# Mutating a minibinder against a Flavobacteriaceae ester cyclase

The target was an ester cyclase from Flavobacteriaceae.

Target sequence: MKLIGLLLTLFTMVMLSCKNNDQLQADGYSEQERLIVTNFGNFIEASWNEKNMDTLKSVSSENYIRNQNGIQVASNQSEMQALMNVYFMGFPDAKMTIDTIVVKDQQLFTRWTFNGTNTGVFGGTPATGKKISLSGCATTTFNTKGKMTQENVYYNELELLQQLGYTLVPPVLE

Starting binder sequence: ENFFLVAVEVIVDVDDDEDTITFIVTLRDDDGRIYQIPGAIIIDKKKGKVSLKLFPFPPSQTR

The two are predicted to dock like this:
Amino acid sequence: MKLIGLLLTLFTMVMLSCKNNDQLQADGYSEQERLIVTNFGNFIEASWNEKNMDTLKSVSSENYIRNQNGIQVASNQSEMQALMNVYFMGFPDAKMTIDTIVVKDQQLFTRWTFNGTNTGVFGGTPATGKKISLSGCATTTFNTKGKMTQENVYYNELELLQQLGYTLVPPVLE
Amino acid sequence: ENFFLVAVEVIVDVDDDEDTITFIVTLRDDDGRIYQIPGAIIIDKKKGKVSLKLFPFPPSQTR
């Protein structure tokens, strides 16, 4: 009886933490879509939240491309690992949460939230000590083996900069 | 605007592997202002290539 109670408690905690991401339209997912959602969940929890770069190599293709706000920031898997290490250095307590997930065919649409404290070097200035909570959205494309091939990530960059303590300076008029 | 190289520091606290090395470039301008830009050395052993990439933030300012 105690083993069953422990398993139910663990299952409930897992379901609560991933409820909106894992259970949306599960009965309507194709086998391929289910693989994609599972692999994306591993990417978020193992690679981002547990900082396990071996899982990045298992869930993404070598030619993985990452765009942020329309700018390519990684052109392959190794560059993505390097970029993620920069975030981990700048925000050692980083936590990625998936708020909404929709899958169709070989693509995911997500809404996400990134939480962290800027206690390390990030973005060309010393650490600010500021706590950030940044939300955004992304599309993620997968190949037929369920590996990520591209992410297009969007967020309000001005909001992030303002949380880090930056201010706007009016443009120079000439 | 002149920039002076102050240091390049390899960072051992991140989860690097044999294919990537994280570092910080510290620069100083004429006014004494300090800039710290993270980067990586990326090693592709299959092609025998070594590349270097800087990650200034925000990425929209990588002109």
């Amino acid at each position: 009886m105690k083993l069953i109670g422990l398993l139910l408690t663990l299952f409930t905690m897992v379901m609560l933490s991933c409820k909106n991401n894992d259970q949306l339209q599960a009965d309507g997912y194709s086998e391929q879509e289910r693989l994609i959602v599972t692999n994306f969940g591993n990417f978020i929890e193992a690679s981002w939240n547990e900082k396990n770069m071996d899982t990045l190599k298992s869930v993404s293709s070598e030619n993985y491309i990452r765009n942020q706000n329309g700018i390519q920031v990684a052109s392959n898997q190794s560059e993505m690992q390097a970029l993620m290490n920069v975030y981990f250095m700048g925000f050692p307590d980083a936590k990625m949460t998936i708020d909404t997930i929709v899958v169709k065919d070989q693509q995911l649409f997500t809404r996400w939230t990134f939480n962290g404290t800027n206690t390390g070097v990030f973005g060309g200035t010393p650490a600010t000590g500021k706590k950030i909570s940044l939300s955004g959205c992304a599309t993620t494309t997968f190949n037929t083996k369920g590996k990520m091939t591209q992410e297009n990530v969007y967020y309000n960059e001005l909001e992030l900069l303002q949380q880090l303590g930056y201010t706007l300076v009016p443009p120079v008029l000439e | 605007e002149n920039f002076f190289l102050v240091a390049v520091e390899v960072i051992v606290d991140v989860d690097d592997d044999e294919d990537t090395i994280t570092f910080i470039v510290t620069l100083r301008d004429d006014d004494g202002r300090i800039y710290q830009i993270p980067g990586a050395i990326i090693i592709d052993k299959k092609k025998g290539k070594v590349s270097l990439k800087l990650f200034p933030f925000p990425p929209s300012q990588t002109r």

All structures and all effects of mutations described here came from computational prediction, not from measurement.

## Variant 1: K53D

Lys53, on the binder's fourth strand, lay against the target's helical Glu79 and formed a salt bridge with it. With aspartate in its place, predicted affinity was lower. The variant could not be placed reliably on the target, so its contacts were unknown. The mutation probably turned an attraction between opposite charges into a repulsion. The starting design remained the incumbent, meaning the best design so far and the parent of the next variant.

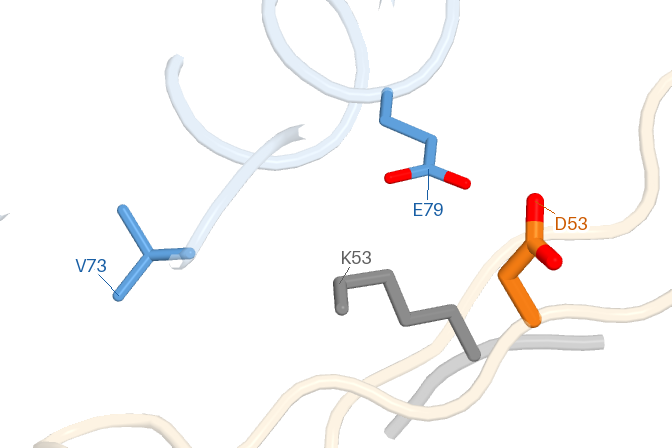
K53D near the target's Val73 and Glu79, with the old side chain gray, the new one orange and target residues blue. These views use one predicted model apiece and draw its polar contacts as dashes; some don't hold up in repeat predictions, and the text doesn't count them.

## Variant 2: K53E

The same lysine, partner of the target's Glu79, became glutamate. This variant underperformed the incumbent in silico, and its binding geometry was uncertain. Glutamate reaches farther than aspartate, but extra length presumably could not compensate for putting one acid beside another.

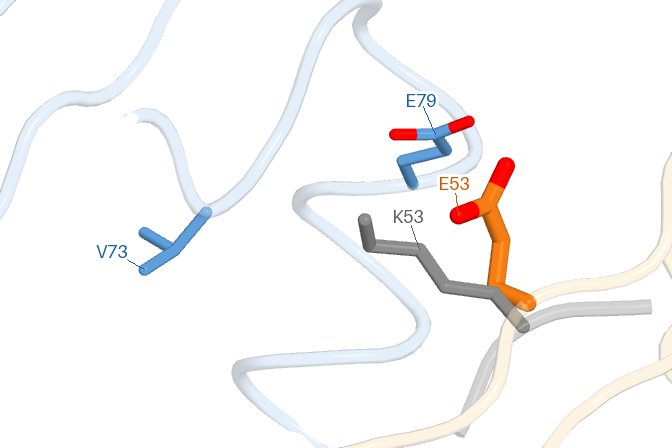
K53E superimposed on the incumbent's pose, beside the target's Val73 and Glu79.

## Variant 3: D15L+Y35R

On the binder's first strand, Asp15 grazed the target's Lys51, Met53, Gln81 and Asn85, while Tyr35 on the third strand brushed the target's Gly124. Predicted affinity was essentially unchanged, and neither mutation was kept. Leu15 only skimmed the target's Lys51 and Asn85, and Arg35 its Gly124. Such peripheral positions seemed to tolerate even changes of charge.

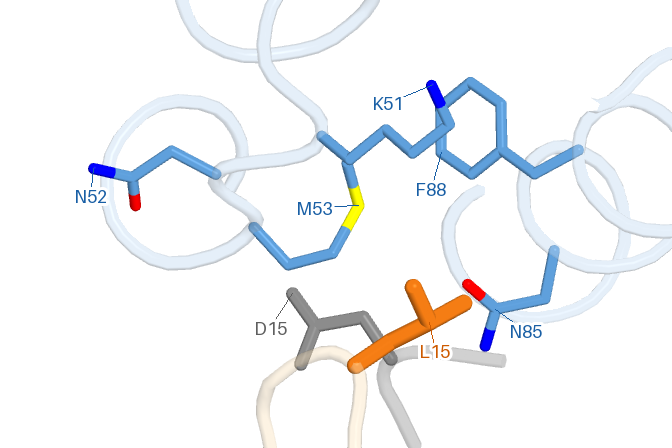
D15L with the target's Lys51, Asn52, Met53, Asn85 and Phe88.

## Variant 4: I42V+K53E

The binder's Ile42, on the third strand, rested against the target's Glu79 and Ala82. It was shortened to valine while Lys53, Glu79's salt-bridge partner, became glutamate. The pair was predicted to weaken binding and was dropped. No dependable complex emerged. Because K53E had been unfavorable alone, the result revealed little about valine.

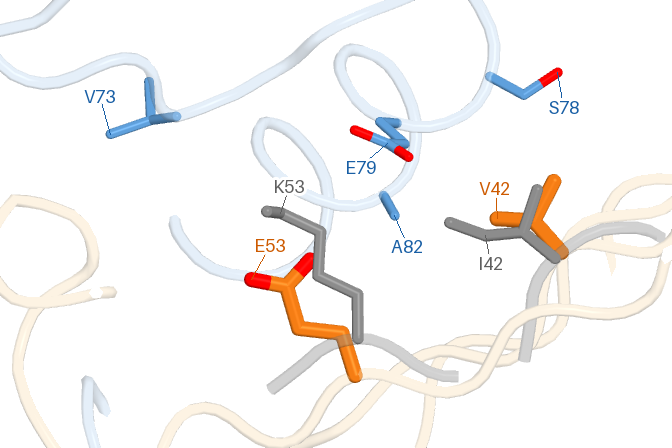
I42V+K53E with the target's Val73, Ser78, Glu79 and Ala82.

## Variant 5: D15N+K53S

Two binder charges were neutralized: Asp15 at the fringe of the interface, and Lys53 opposite the target's Glu79. The incumbent outperformed this variant in silico. Although the new contacts could not be determined, serine introduces no negative charge, which hinted that losing the lysine was costly even without repulsion. A contribution from D15N could not be excluded.

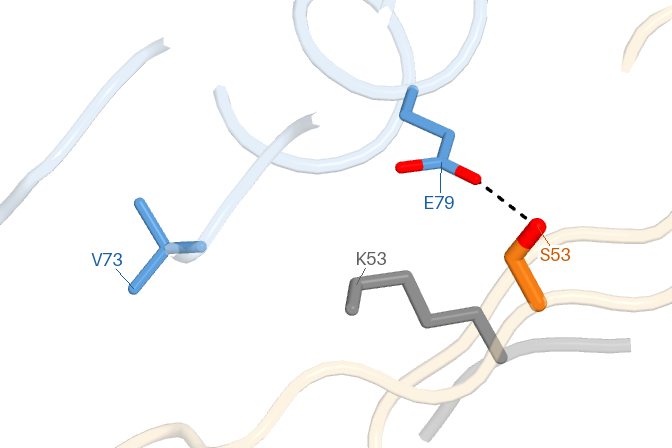
K53S beside the target's Val73 and Glu79.

## Variant 6: D16F

Asp16, in a binder loop, hydrogen-bonded to the target's Asn85. Substituting phenylalanine left predicted affinity about level, so the incumbent stood. The ring settled against the target's Lys51 and Phe88, while the binder's Val14 lost its packing against Asn85. The new nonpolar contact may have roughly repaid what was given up.

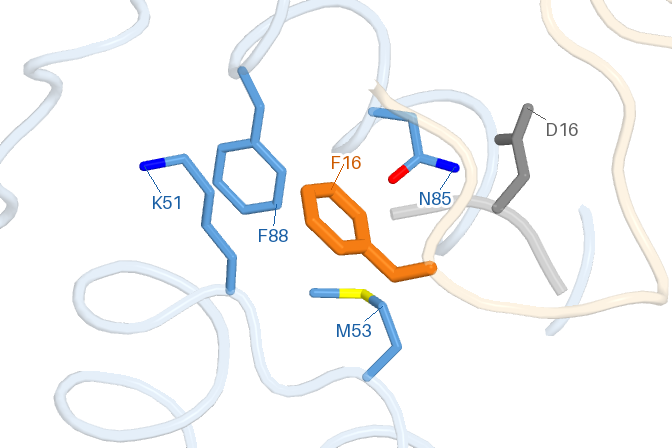
D16F among the target's Lys51, Met53, Asn85 and Phe88.

## Variant 7: T22R+F55Y

Thr22, on the binder's second strand, made only glancing contact with the target's Asn85 and Met89. Phe55, on the fourth, sat on a hydrophobic helical patch formed by the target's Ala82, Leu83 and Val86. Mutating both lowered predicted affinity, and the variant, which had no trustworthy placement, was set aside. Burying a tyrosine hydroxyl may have been costly, or a long, charged arginine may not have fitted.

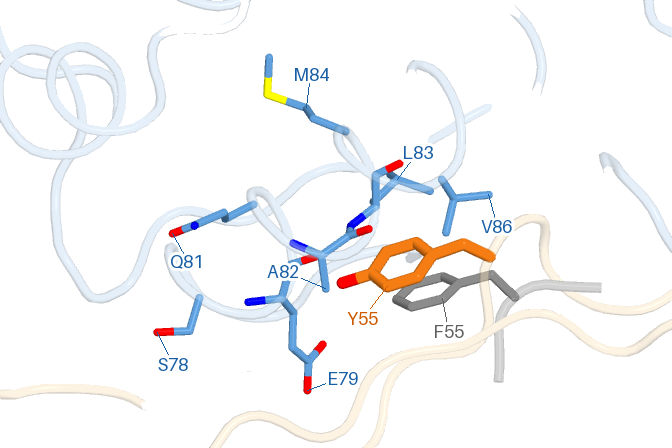
F55Y overlaid on the incumbent's pose, with target residues including Ala82, Leu83 and Val86.

## Variant 8: K53G

Glycine removed the binder side chain that had paired with the target's Glu79. This was predicted to weaken binding, and the binder's position became uncertain. With no acid added and no second mutation, the result suggested that the lysine itself contributed, although glycine can also destabilize a strand. Lys53 stayed.

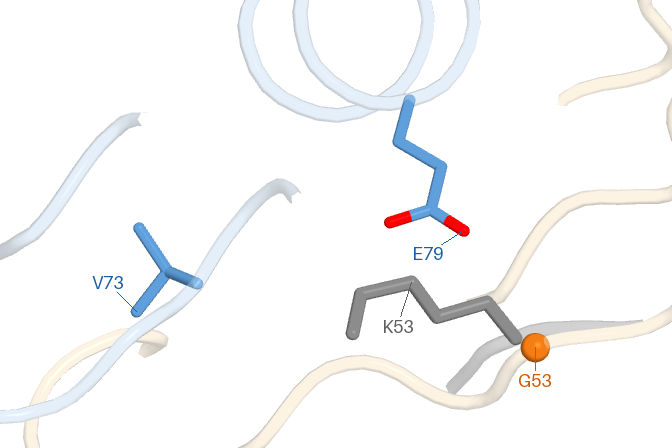
K53G next to the target's Val73 and Glu79.

## Variant 9: D17Y

The binder's loop residue Asp17 formed a salt bridge with the target's Lys57 and a hydrogen bond with its Gln81. Tyrosine performed comparably in silico and was not adopted. It leaned on those same target residues, but the binder also lost Val14's packing against the target's Met89 and Asp19's salt bridge to Lys57. Polar interactions had apparently been exchanged for packing of similar worth.

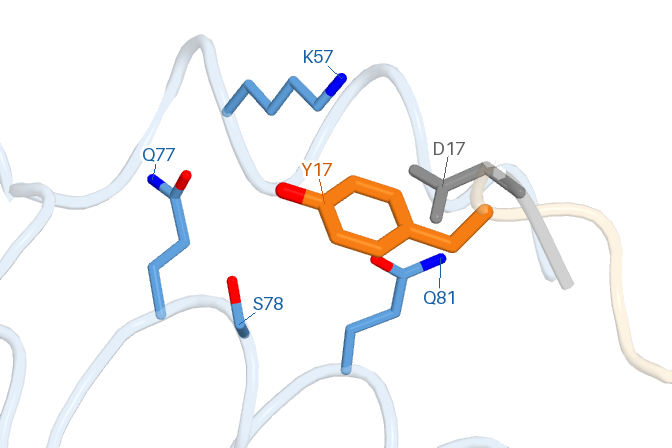
D17Y with the target's Lys57, Gln77, Ser78 and Gln81.

## Variant 10: Q36H+F55D

Gln36, on the binder's third strand, touched Val121 in a target loop and shared a backbone-to-backbone hydrogen bond with that loop's Gly124. The binder's Phe55 covered the target's Ala82, Leu83 and Val86. Predicted affinity was lower for the double mutant, which was discarded. Its interface was unresolved. A carboxylate on a hydrophobic patch was the likelier culprit, since charges resist losing their surrounding water, but histidine was not tested alone.

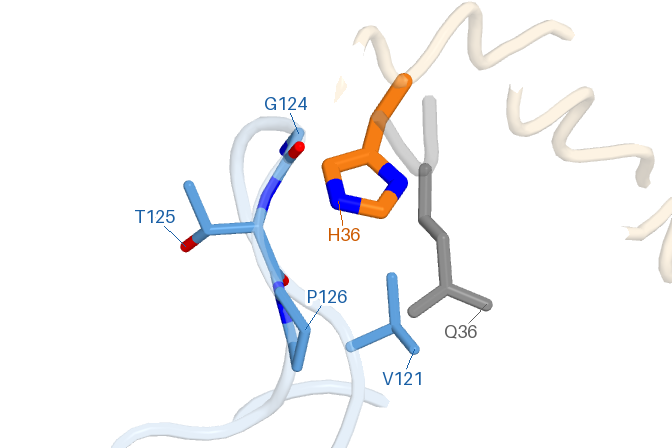
Q36H superimposed on the incumbent's pose, near the target's Val121, Gly124, Thr125 and Pro126.

## Variant 11: Q36Y+I37V

The binder's Gln36, which contacted the target's Val121 and Gly124, became tyrosine. Its neighbor Ile37, which just reached Gly124, became valine. This variant outperformed the starting design in silico and became the incumbent.

Tyr36 lay along the target's Val121, Gly124, Thr125 and Pro126, without the earlier backbone hydrogen bond, and Val37 made no consistent contact. The binder also shifted. Its Ile11 gained packing against the target's Asn85, and its Asp13 met Gln81 and hydrogen-bonded to Asn85. In exchange, its Val14 left the target's Asn85 and Met89, and its Asp17 lost the salt bridge to Lys57. A flat ring plausibly suited the exposed glycine and proline surfaces, although the effects of the two mutations were not separated.

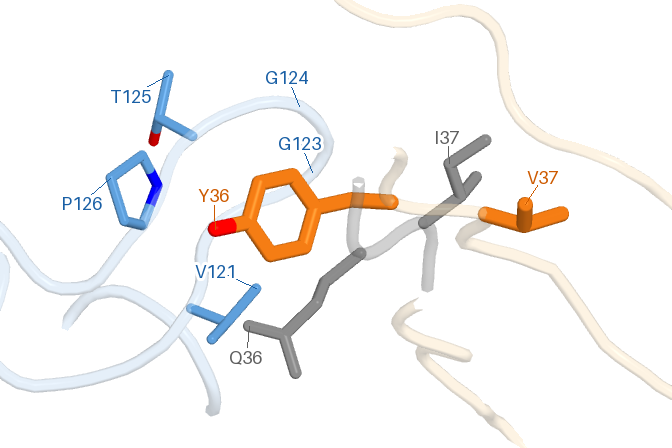
Q36Y+I37V beside the target's Val121, Gly123, Gly124, Thr125 and Pro126.

## Variant 12: K53R+S60R

Arginine replaced both the binder's Lys53, paired with the target's Glu79, and its loop residue Ser60, hydrogen-bonded to the target's Glu157. Predicted affinity fell far below the incumbent's, and no reliable arrangement was found. Charge alone did not explain this, since both positions had faced glutamates. The bulky guanidinium group may have fitted poorly at either site.

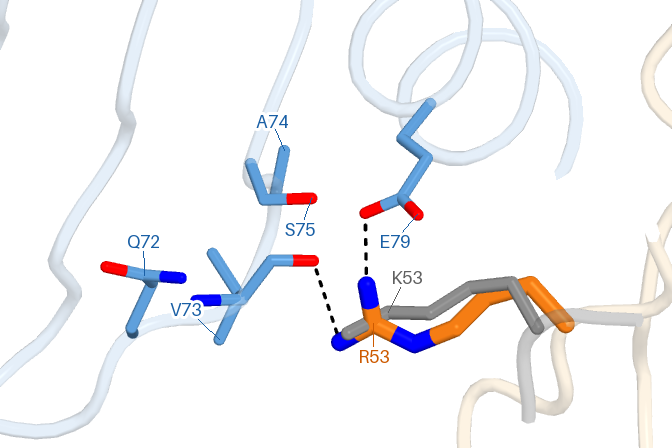
K53R with the target's Gln72, Val73, Ala74, Ser75 and Glu79.

## Variant 13: Y36E+F55M

Two binder rings were replaced: Tyr36, on the target loop from Val121 to Pro126, and Phe55, on the target's Ala82, Leu83 and Val86. The variant underperformed by a wide margin in silico and was not kept. Its contacts could not be assigned. Glutamate and flexible methionine probably covered these surfaces less well than rings did, though each mutation's share of the loss was unknown.

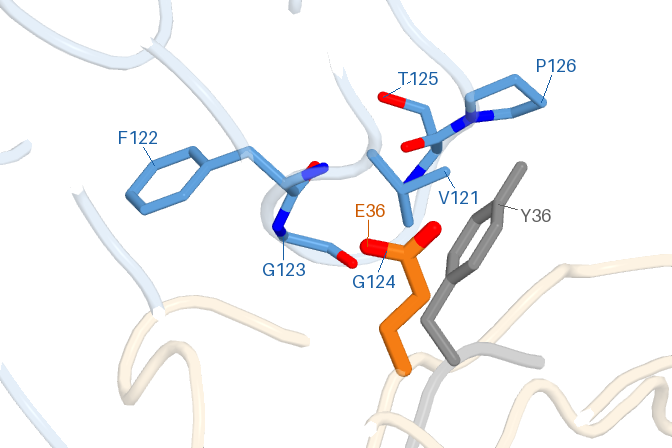
Y36E along the target loop from Val121 to Pro126.

## Variant 14: E9M+A40G

The binder's Glu9, on the first strand, lightly contacted the target's Met89 and Val121. Its Ala40, on the third, scarcely reached the target's Ala82. Together the mutations were predicted to weaken binding greatly, leaving the incumbent in place. There was no credible docked geometry, and the faint original contacts did not explain the loss. One possibility was that glycine loosened the sheet supporting the interface.

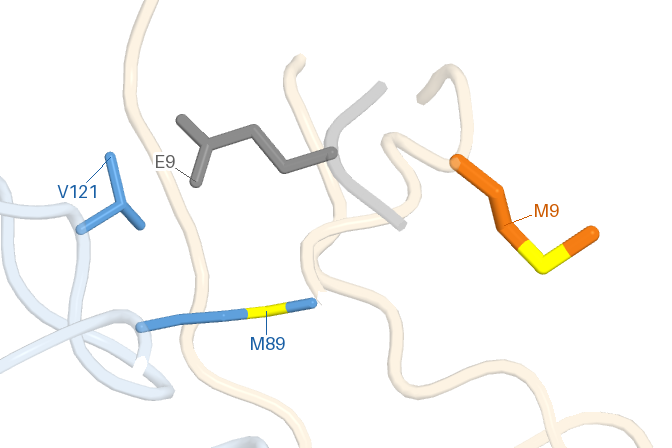
E9M overlaid on the incumbent's pose, near the target's Met89 and Val121.

## Variant 15: Y36N+P38I

On the binder's third strand, Tyr36 covered the target's Val121 and Gly124 through Pro126, while Pro38 touched the target's Val86 and Gly123. Predicted affinity hardly moved, and the incumbent was retained. Asn36 contacted Val121 and Gly123 and hydrogen-bonded to the latter's backbone, while Ile38 kept proline's partners. A ring at position 36 was therefore dispensable in this combination, perhaps because the hydrogen bond or the isoleucine compensated.

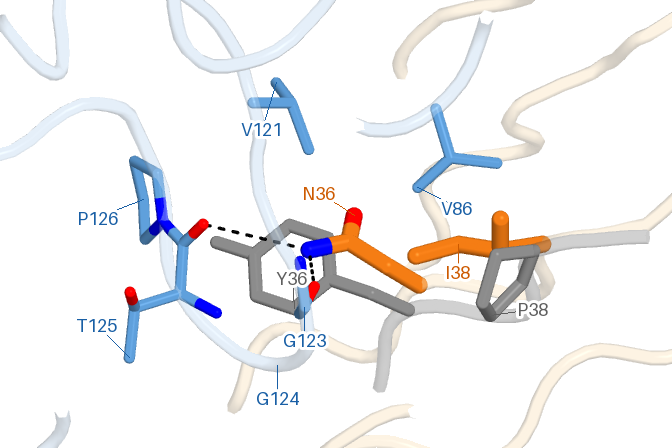
Y36N+P38I with target residues including Val86, Val121 and Gly123.

## Variant 16: E18D+Y36Q

Glu18, on the binder's second strand, hydrogen-bonded to the target's Ser78. It was shortened to aspartate, while Tyr36, lying along the target's Val121 loop, reverted to glutamine. The variant underperformed in silico and was dropped.

Asp18 had no persistent partner, probably for lack of reach. Gln36 touched the target's Val121 and Pro126 and recovered the backbone hydrogen bond to Gly124. The binder shifted, regaining starting contacts through its Val14 and Asp17 and losing those acquired by its Ile11 and Asp13. This reversal was consistent with position 36 influencing how the binder sat, although E18D could also have lowered predicted affinity.

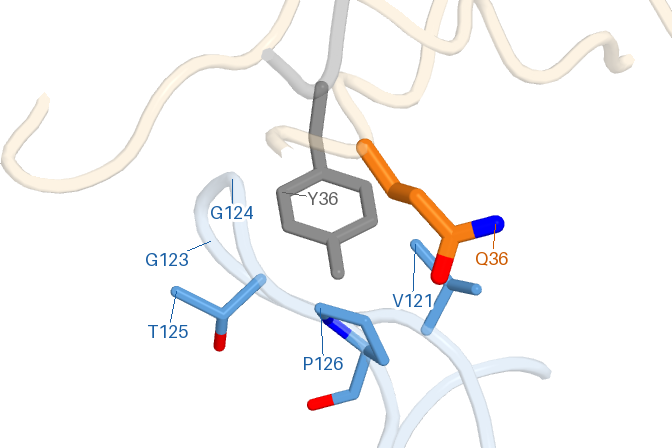
Y36Q beside the target's Val121, Gly123, Gly124, Thr125 and Pro126.

## Variant 17: V37I+P56E

The binder's Val37, which had no regular target partner, returned to isoleucine. Its loop residue Pro56, in marginal contact with the target's Val73, became glutamate. Predicted affinity was much higher, and this variant became the incumbent. Neither new residue touched the target consistently, so direct contacts did not account for the gain. Removing proline may have relaxed the loop next to the binder's Phe55 and Phe57, or isoleucine may have supported the fold better.

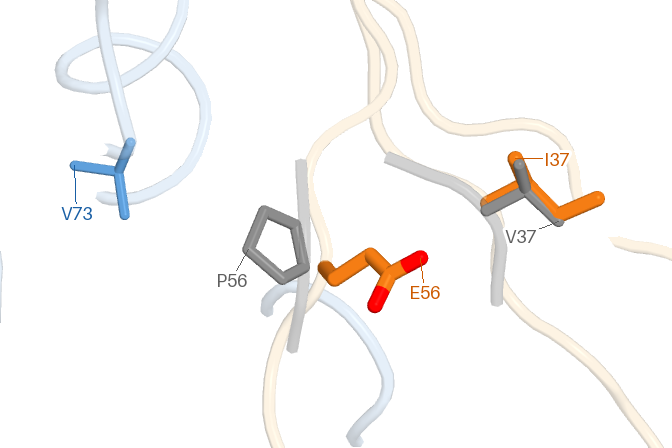
V37I+P56E shown with the target's Val73.

## Variant 18: T20I

Thr20, on the binder's second strand, hydrogen-bonded to the target's Gln81. Isoleucine there was predicted to strengthen binding and was carried forward. It nestled against the target's Ser78, Gln81 and Ala82, while the binder's Asp13 switched from packing against Gln81 to hydrogen-bonding with it. Isoleucine shares threonine's strand-favoring branched shape but offers more nonpolar surface, so it likely improved packing while Gln81 still had a polar partner.

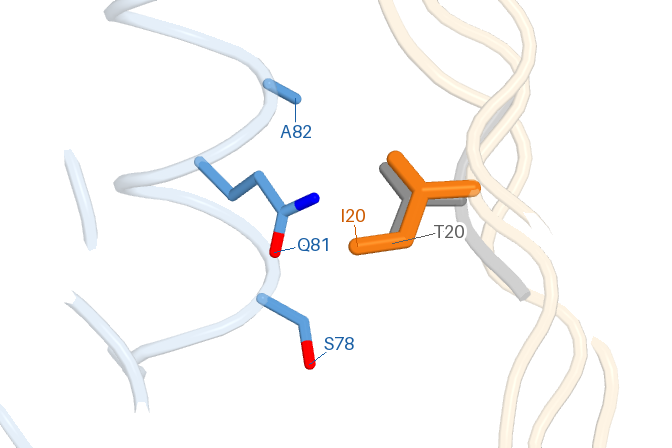
T20I against the target's Ser78, Gln81 and Ala82.

## The final design: T20I+Q36Y+P56E

Variant 18 was the best design overall. It far outperformed the starting binder in silico, and its interface was predicted with confidence.

Final binder sequence: ENFFLVAVEVIVDVDDDEDIITFIVTLRDDDGRIYYIPGAIIIDKKKGKVSLKLFEFPPSQTR

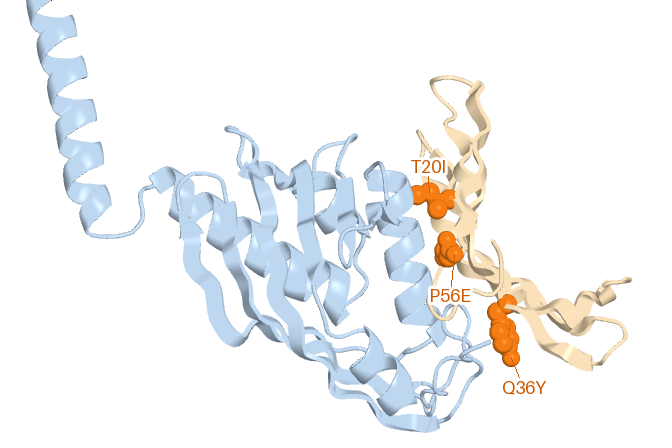
The whole final complex, with the target pale blue, the binder pale orange and the side chains of T20I, Q36Y and P56E as orange spheres.

## What this target wants from a binder

The predictions favored nonpolar coverage of the target helix from Ser78 to Met89, supplied by the binder's Ile11, Ile20, Ile24, Pro38, Ile42, Phe55 and Phe57. Of these, only Ile20 had its benefit isolated by a single mutation. Polar contacts accompanied this packing, and the best supported was the salt bridge from the binder's Lys53 to the target's Glu79. The binder's Asp13, Glu18 and Thr22 hydrogen-bonded to the same helix, and its Asp15 paired with the target's Lys57.

Against the target loop from Val121 to Pro126, the predictions favored tyrosine at binder position 36, although asparagine combined with Ile38 did about as well. They also strongly favored the binder's Ile37 and Glu56 as a pair, apparently for indirect reasons.

The clearest things to avoid were acids or glycine at binder position 53. Every variant replacing Phe55 also had lower predicted affinity, as did K53R+S60R and E9M+A40G, though all of these involved paired mutations. Larger, more hydrophobic side chains at binder positions 15 to 17 brought no predicted advantage in the starting design.